# A helical minibinder against a MerR family regulator

A phenylalanine lay at the centre of the target site, with a tryptophan one helical turn away and charged residues toward either end. The target was a MerR family DNA-binding transcriptional regulator from Niallia taxi, possibly a single domain of it, and the binder was a 75-residue minibinder. Every structure and binding outcome described here was computed, and none was measured.

Target: MGLTISEVAEKTGISPHTLRSYEKEGLVPTVNRDHNGIRIYEDYYLEWLSFRVCLRSRNMPLSEMKKYVELTQ

Starting binder: SEEEKEDAKMLLKMAIRVLRIAVKHMEEDLAEDPRKKLNALERKEGKADEYSAEDLKELVAFAIQVILEAFALMQ

This is the structural model for those sequences.
């Protein structure tokens, strides 16, 4: 069972606007939607997001890592 | 450098956590290959001090690849 964008924002402190921006930037995989079109986030998306943000802050952005494994977005 | 090595070690731990959670969401037969790779990554992470910063970065890159493959299988 997944979380809504509001629930993710509450848990992470990241605004819904920023979360939607992260999806557009490719920092997270395409987010699943329920039958009403509402974004549903799984717990692995939260962990992936935390990891990607940390990767970026440590001068190891995902784009730099592509040279090792062809990491297509 | 020592700072780069500590960063890479932290990132490897985080990547392993992401993969561990992702594998829990996978159907058993689809999870077999990612789980084998997860186990290998966990063993290498346990010996992280034996690796250079560059080797650890390569392990992080490999872990990212496995995570993305798992995500694709979950779609």
């Amino acid at each position: 069972m997944g979380l809504t964008i509001s629930e993710v924002a509450e848990k992470t402190g990241i605004s819904p606007h920023t979360l939607r921006s992260y999806e557009k930037e490719g920092l997270v995989p395409t987010v699943n939607r329920d039958h009403n079109g509402i974004r549903i986030y799984e717990d692995y998306y939260l962990e992936w997001l935390s990891f990607r943000v940390c990767l970026r802050s440590r001068n190891m952005p995902l784009s730099e890592m592509k040279k090792y494994v062809e990491l297509t977005q | 450098s020592e700072e780069e090595k500590e960063d890479a070690k932290m990132l490897l731990k985080m990547a392993i956590r992401v993969l561990r959670i992702a594998v829990k969401h996978m159907e058993e037969d689809l999870a077999e290959d990612p789980r084998k790779k997860l186990n290998a990554l966990e063993r290498k992470e346990g010996k992280a001090d034996e690796y250079s910063a560059e080797d650890l970065k390569e392990l992080v890159a490999f872990a990212i690849q496995v995570i993305l493959e798992a995500f694709a299988l979950m779609q």

Binder helix 1 ran from the target's R58, past F51, to D43. Binder helix 3 covered the target's Y68, M65 and W48. Each trial edited the current lead, initially the starting binder, and was compared with it.

## The hydrophobic patch and its salt bridges

Following L11->I/R17->M, the complex was predicted to be far less stable, with no reliable binding pose. Binder L11 had nestled among target F51, C54, L55 and M60, while R17 paired with target E47. Isoleucine branches closer to the backbone and methionine has no charge, so either edit could have been responsible.

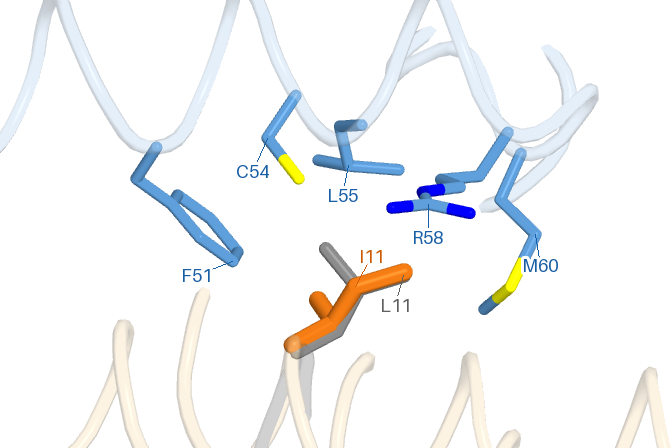
L11->I laid onto the earlier pose near target F51, C54, L55 and M60, with the old side chain gray, the new one orange and target residues blue. Each close-up shows one of several predicted models, with close polar atoms joined by dashes; the description keeps to bonds found in a majority of the models.

With K57->A/F71->Y, the binder was expected to bind worse, and its placement became uncertain. Binder K57 had rested on target M60, and F71 on target P29, Y44 and W48. Alanine lacks lysine's long hydrocarbon stem, and tyrosine may have brought an unwelcome hydroxyl into a largely nonpolar contact.

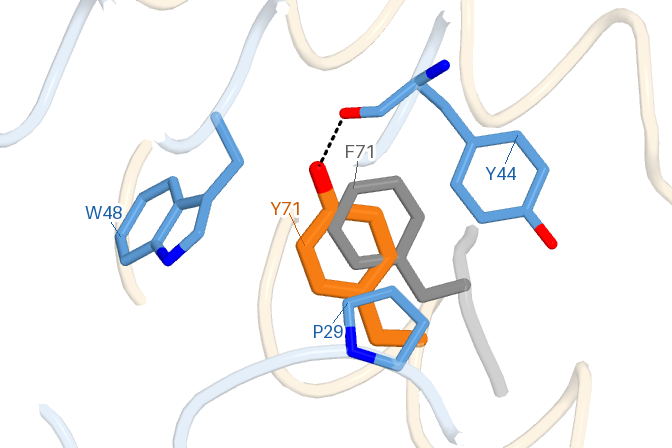
F71->Y beside target P29, Y44 and W48.

The D7->E/I67->A variant was modelled as a much weaker binder than the current lead and found no dependable pose. Binder D7 had formed a salt bridge with target R58, and I67 had leaned on target W48. Glutamate keeps the charge but reaches farther, while alanine probably left the tryptophan less covered.

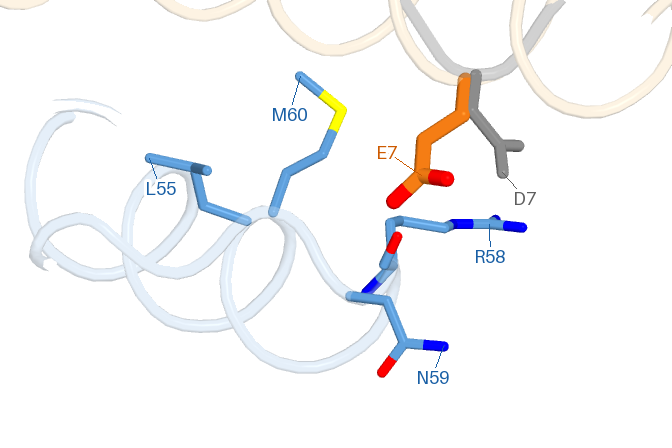
D7->E laid onto the earlier pose near target R58, N59 and M60.

After R17->Y/A61->V, predicted stability fell sharply, and the binder could not be placed with confidence. Tyrosine could not replace the salt bridge from binder R17 to target E47. Binder A61 had fitted against target M65 and Y68, where valine may have been too bulky.

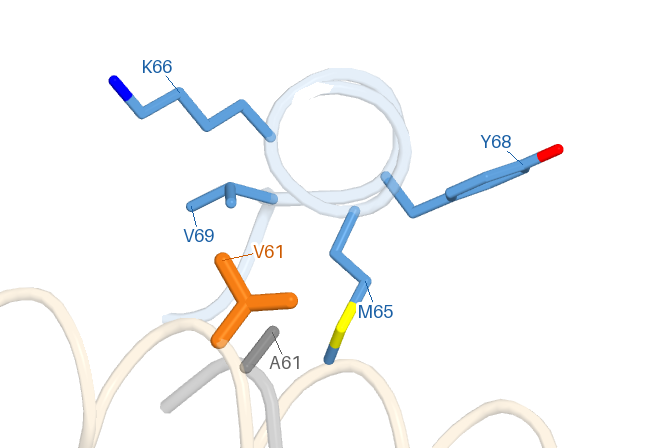
A61->V beside target M65, Y68 and V69.

Making L11->Q/M14->S was predicted to weaken binding greatly, again leaving no trustworthy pose. Binder L11 and M14 had both covered target F51 and C54, with M14 also reaching target S50. Polar replacements probably suited this oily surface poorly.

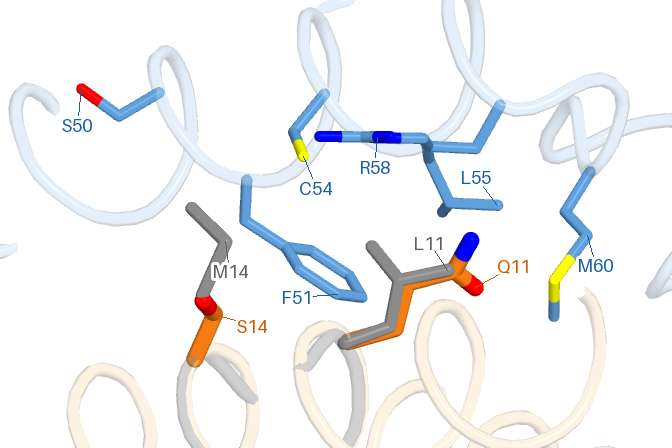
L11->Q/M14->S laid onto the earlier pose near target S50, F51, C54 and L55.

Against the current lead, I64->A/F71->L/Q75->K was a far weaker binder in the prediction, with its pose unresolved. Binder I64 had packed against target F51, L62 and M65, and F71 against P29, Y44 and W48, whereas Q75 only grazed target T30. Shrinking two hydrophobic side chains was the likeliest cause.

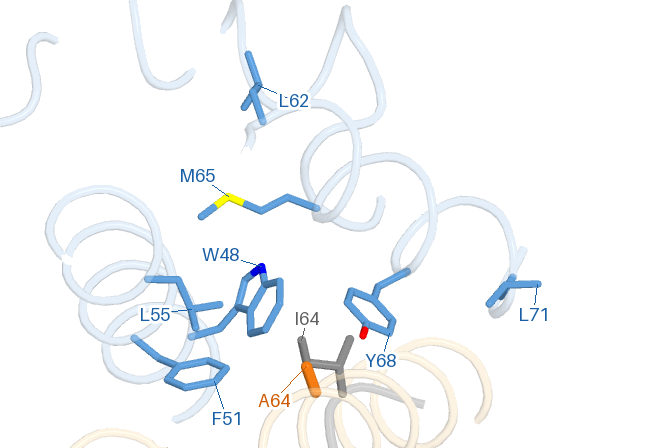
I64->A among target F51, L62 and M65.

## The rim and outer surface

Following M10->F/I21->L, the modelled complex was more stable, and this variant became the current lead. Binder F10 kept methionine's partners, target C54 and R58, and L21 kept isoleucine's, target D43, Y44 and E47. Elsewhere, binder L11 gained contact with target R58, V18 with F51, and H25 with E42. The pair may have seated helix 1 more snugly, though neither edit was tested alone.

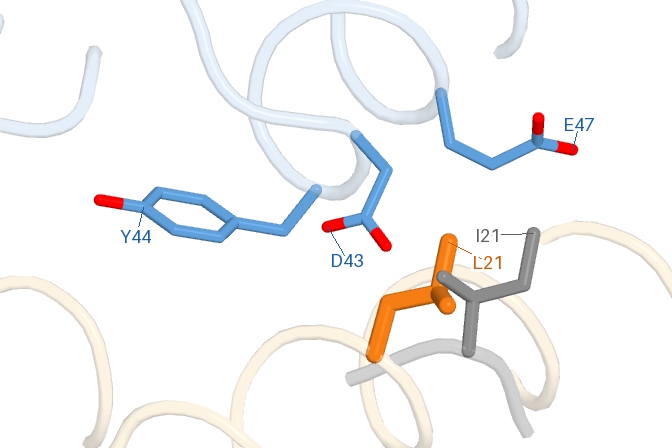
I21->L beside target D43, Y44 and E47.

With A22->L/F71->Y, the binder was predicted to bind worse. Binder L22 pressed on target Y44, which alanine had only brushed. Binder Y71 kept target P29 and picked up Y44 and Y45, but lost W48. Binder H25 also left target E42, and Q75 lost a hydrogen bond to target T30. The added contacts apparently did not repay these losses.

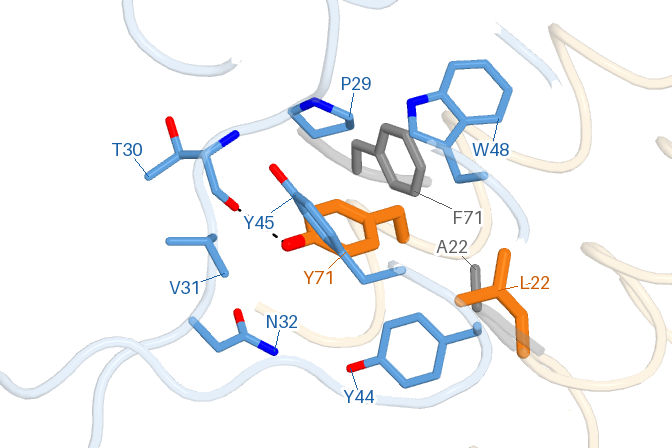
F71->Y/A22->L near target P29, Y44, Y45 and W48.

The D29->E/Q65->V variant was computed to bind about as well as the current lead and was not kept. Binder position 29, in helix 2, had no lasting target contact with either side chain. Binder position 65 traded target V69 for Y68, apparently an even exchange.

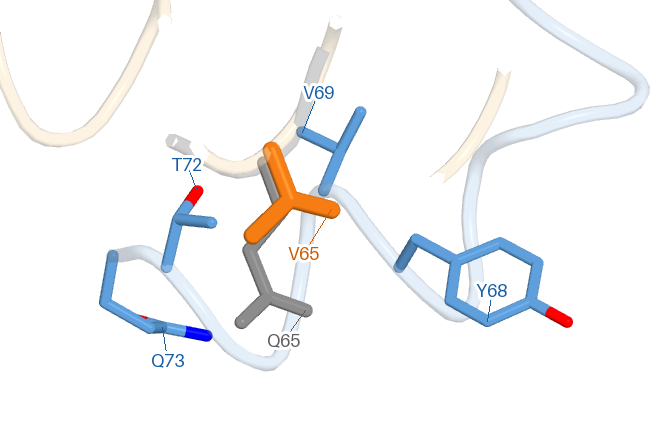
Q65->V beside target Y68 and V69.

After E32->R/D55->E/A72->K, the complex was predicted to be more stable, and the variant became the current lead. None of these binder positions held a steady target contact before or after, although binder K24 gained a salt bridge to target D43. The added positive charge may have helped indirectly, but the contacts did not show how.

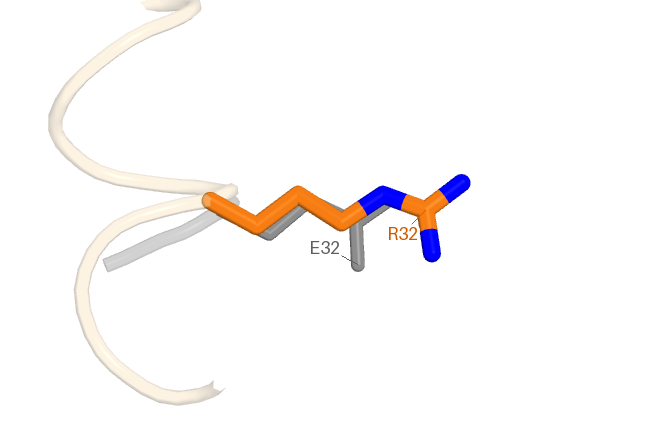
E32->R, with no target residue close enough to be drawn.

## Around target F51, M65 and Y68

Introducing L11->Y/V18->Y was expected to make binding far worse, and no convincing pose emerged. Binder L11 had lain between target F51 and R58, and V18 against target E47, W48 and F51. Two large rings probably overfilled these spaces.

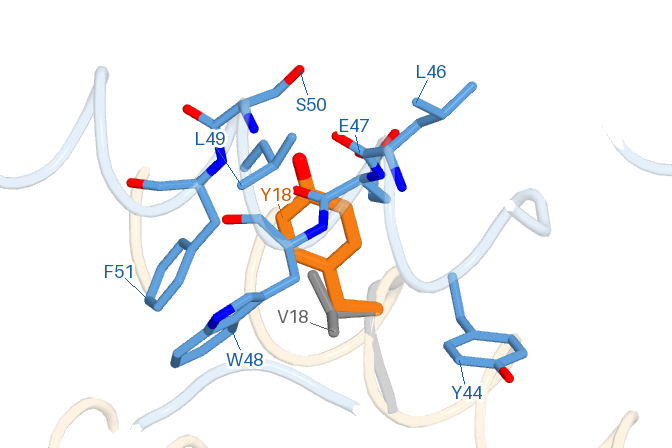
V18->Y laid onto the earlier pose near target E47, W48 and F51.

Set against the current lead, K24->S/A61->D was a much weaker predicted binder. Binder S24 lost lysine's salt bridge to target D43. Binder position 61 left target Y68 and V69 for E64, setting like charges together. Binder L68 gained target Y68, but binder E54 lost its hydrogen bond to that tyrosine, and I64 lost target L62. As with valine earlier, position 61 may have had little room beyond alanine.

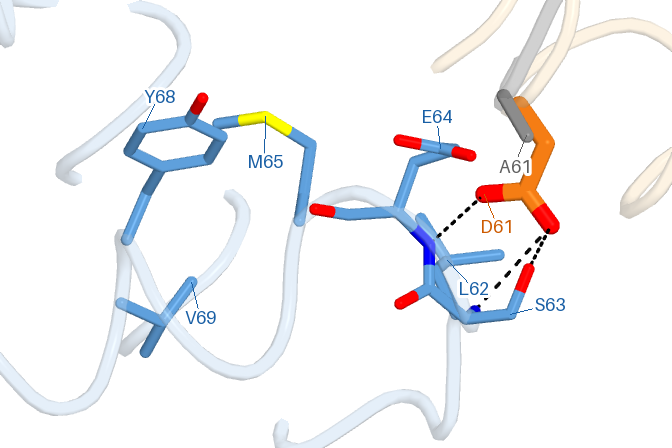
A61->D near target E64, M65, Y68 and V69.

Following E58->K/V60->T/L68->I, the computed complex was far less stable. Binder position 58 moved from target Y68 to T72, and T60 kept target M65 while adding F51. Binder I68 lost leucine's contact with target L27 and scarcely reached W48. Binder F10 also lost target C54, V18 lost F51, and E54 lost its hydrogen bond to Y68, suggesting that both helices had loosened.

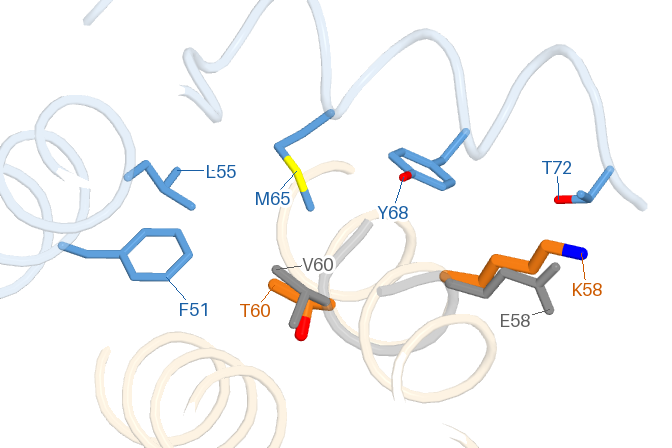
V60->T/E58->K near target F51, M65, Y68 and T72.

With A15->I/A22->Y/Q75->L, predicted binding was much worse, and the pose was indeterminate. Binder A15 had sat against target F51, where isoleucine may have been too large. Binder A22 and Q75 had only skimmed target Y44 and T30, respectively, so their contacts explained little.

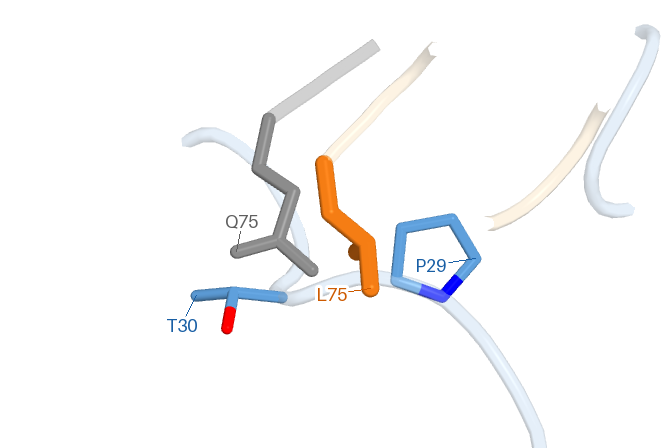
Q75->L beside target P29 and T30.

The D7->E/L11->V/V60->I variant was modelled as a far weaker binder than the current lead. Binder E7 lost the salt bridge and hardly met target R58, so matching aspartate's charge seemed insufficient. Binder V11 kept target F51 and M60 but gave up C54, L55 and R58. Binder I60, like valine, contacted target M65.

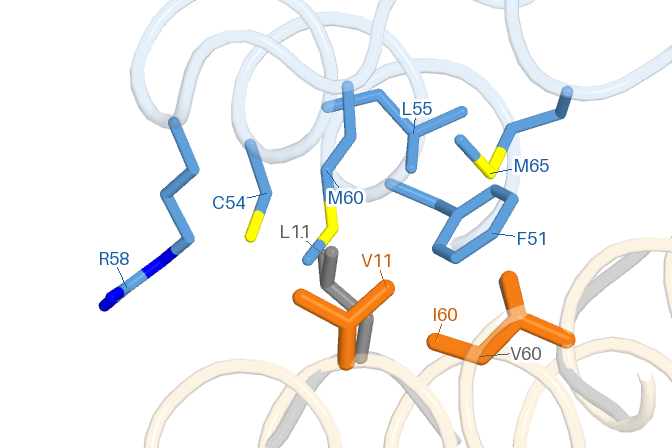
L11->V/V60->I near target F51, C54, L55, M60 and M65.

After A22->G/I64->L, the complex was predicted to be much less stable. Binder G22 touched target Y44 as lightly as alanine had, but glycine can destabilize a helix. Binder L64 kept target L62 and M65 while exchanging F51 for W48, and the bridge from binder K24 to target D43 disappeared. Either a looser helix or reduced cover of F51 could have mattered.

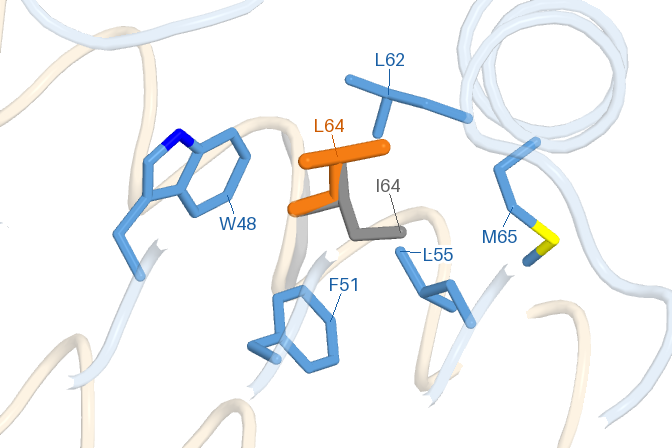
I64->L among target W48, F51, L62 and M65.

## What this target wants from a binder

The best design carried M10->F/I21->L and E32->R/D55->E/A72->K. It had a confidently modelled interface and was predicted to bind far better than the starting binder.

Final binder: SEEEKEDAKFLLKMAIRVLRLAVKHMEEDLARDPRKKLNALERKEGKADEYSAEELKELVAFAIQVILEAFKLMQ

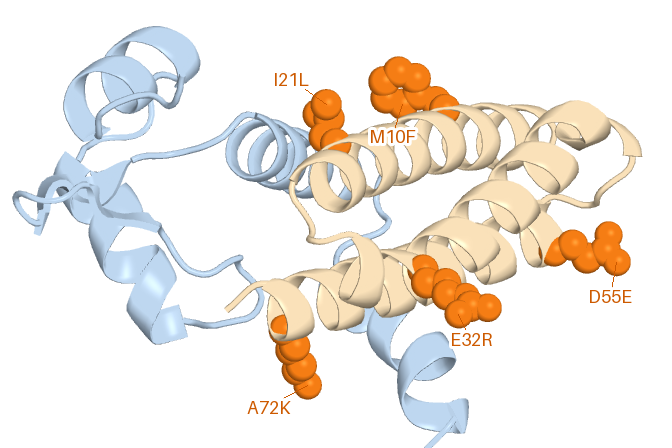
The whole final complex, with the target pale blue, the binder pale orange and side chains that differ from the start as orange spheres.

The predictions favored closely fitted hydrophobic side chains over the target's F51 and W48: binder L11, M14, V18, I64, I67, L68 and F71. Alanine suited binder positions 15 and 61, and F10 with L21 improved the flanks as a pair. Around this core, the favored design kept salt bridges from binder D7, R17 and K24 to target R58, E47 and D43, respectively, and a hydrogen bond from binder E54 to target Y68.

Because edits always came in groups, the lessons for single positions remained inferences. Every variant that replaced binder D7, L11, R17, A22, A61, I64 or F71 fared worse, even when the replacement was chemically similar. The predictions therefore favored avoiding polarity, extra bulk or altered branching in the core, preserving the salt bridges, and exploring changes at the rim and outer surface.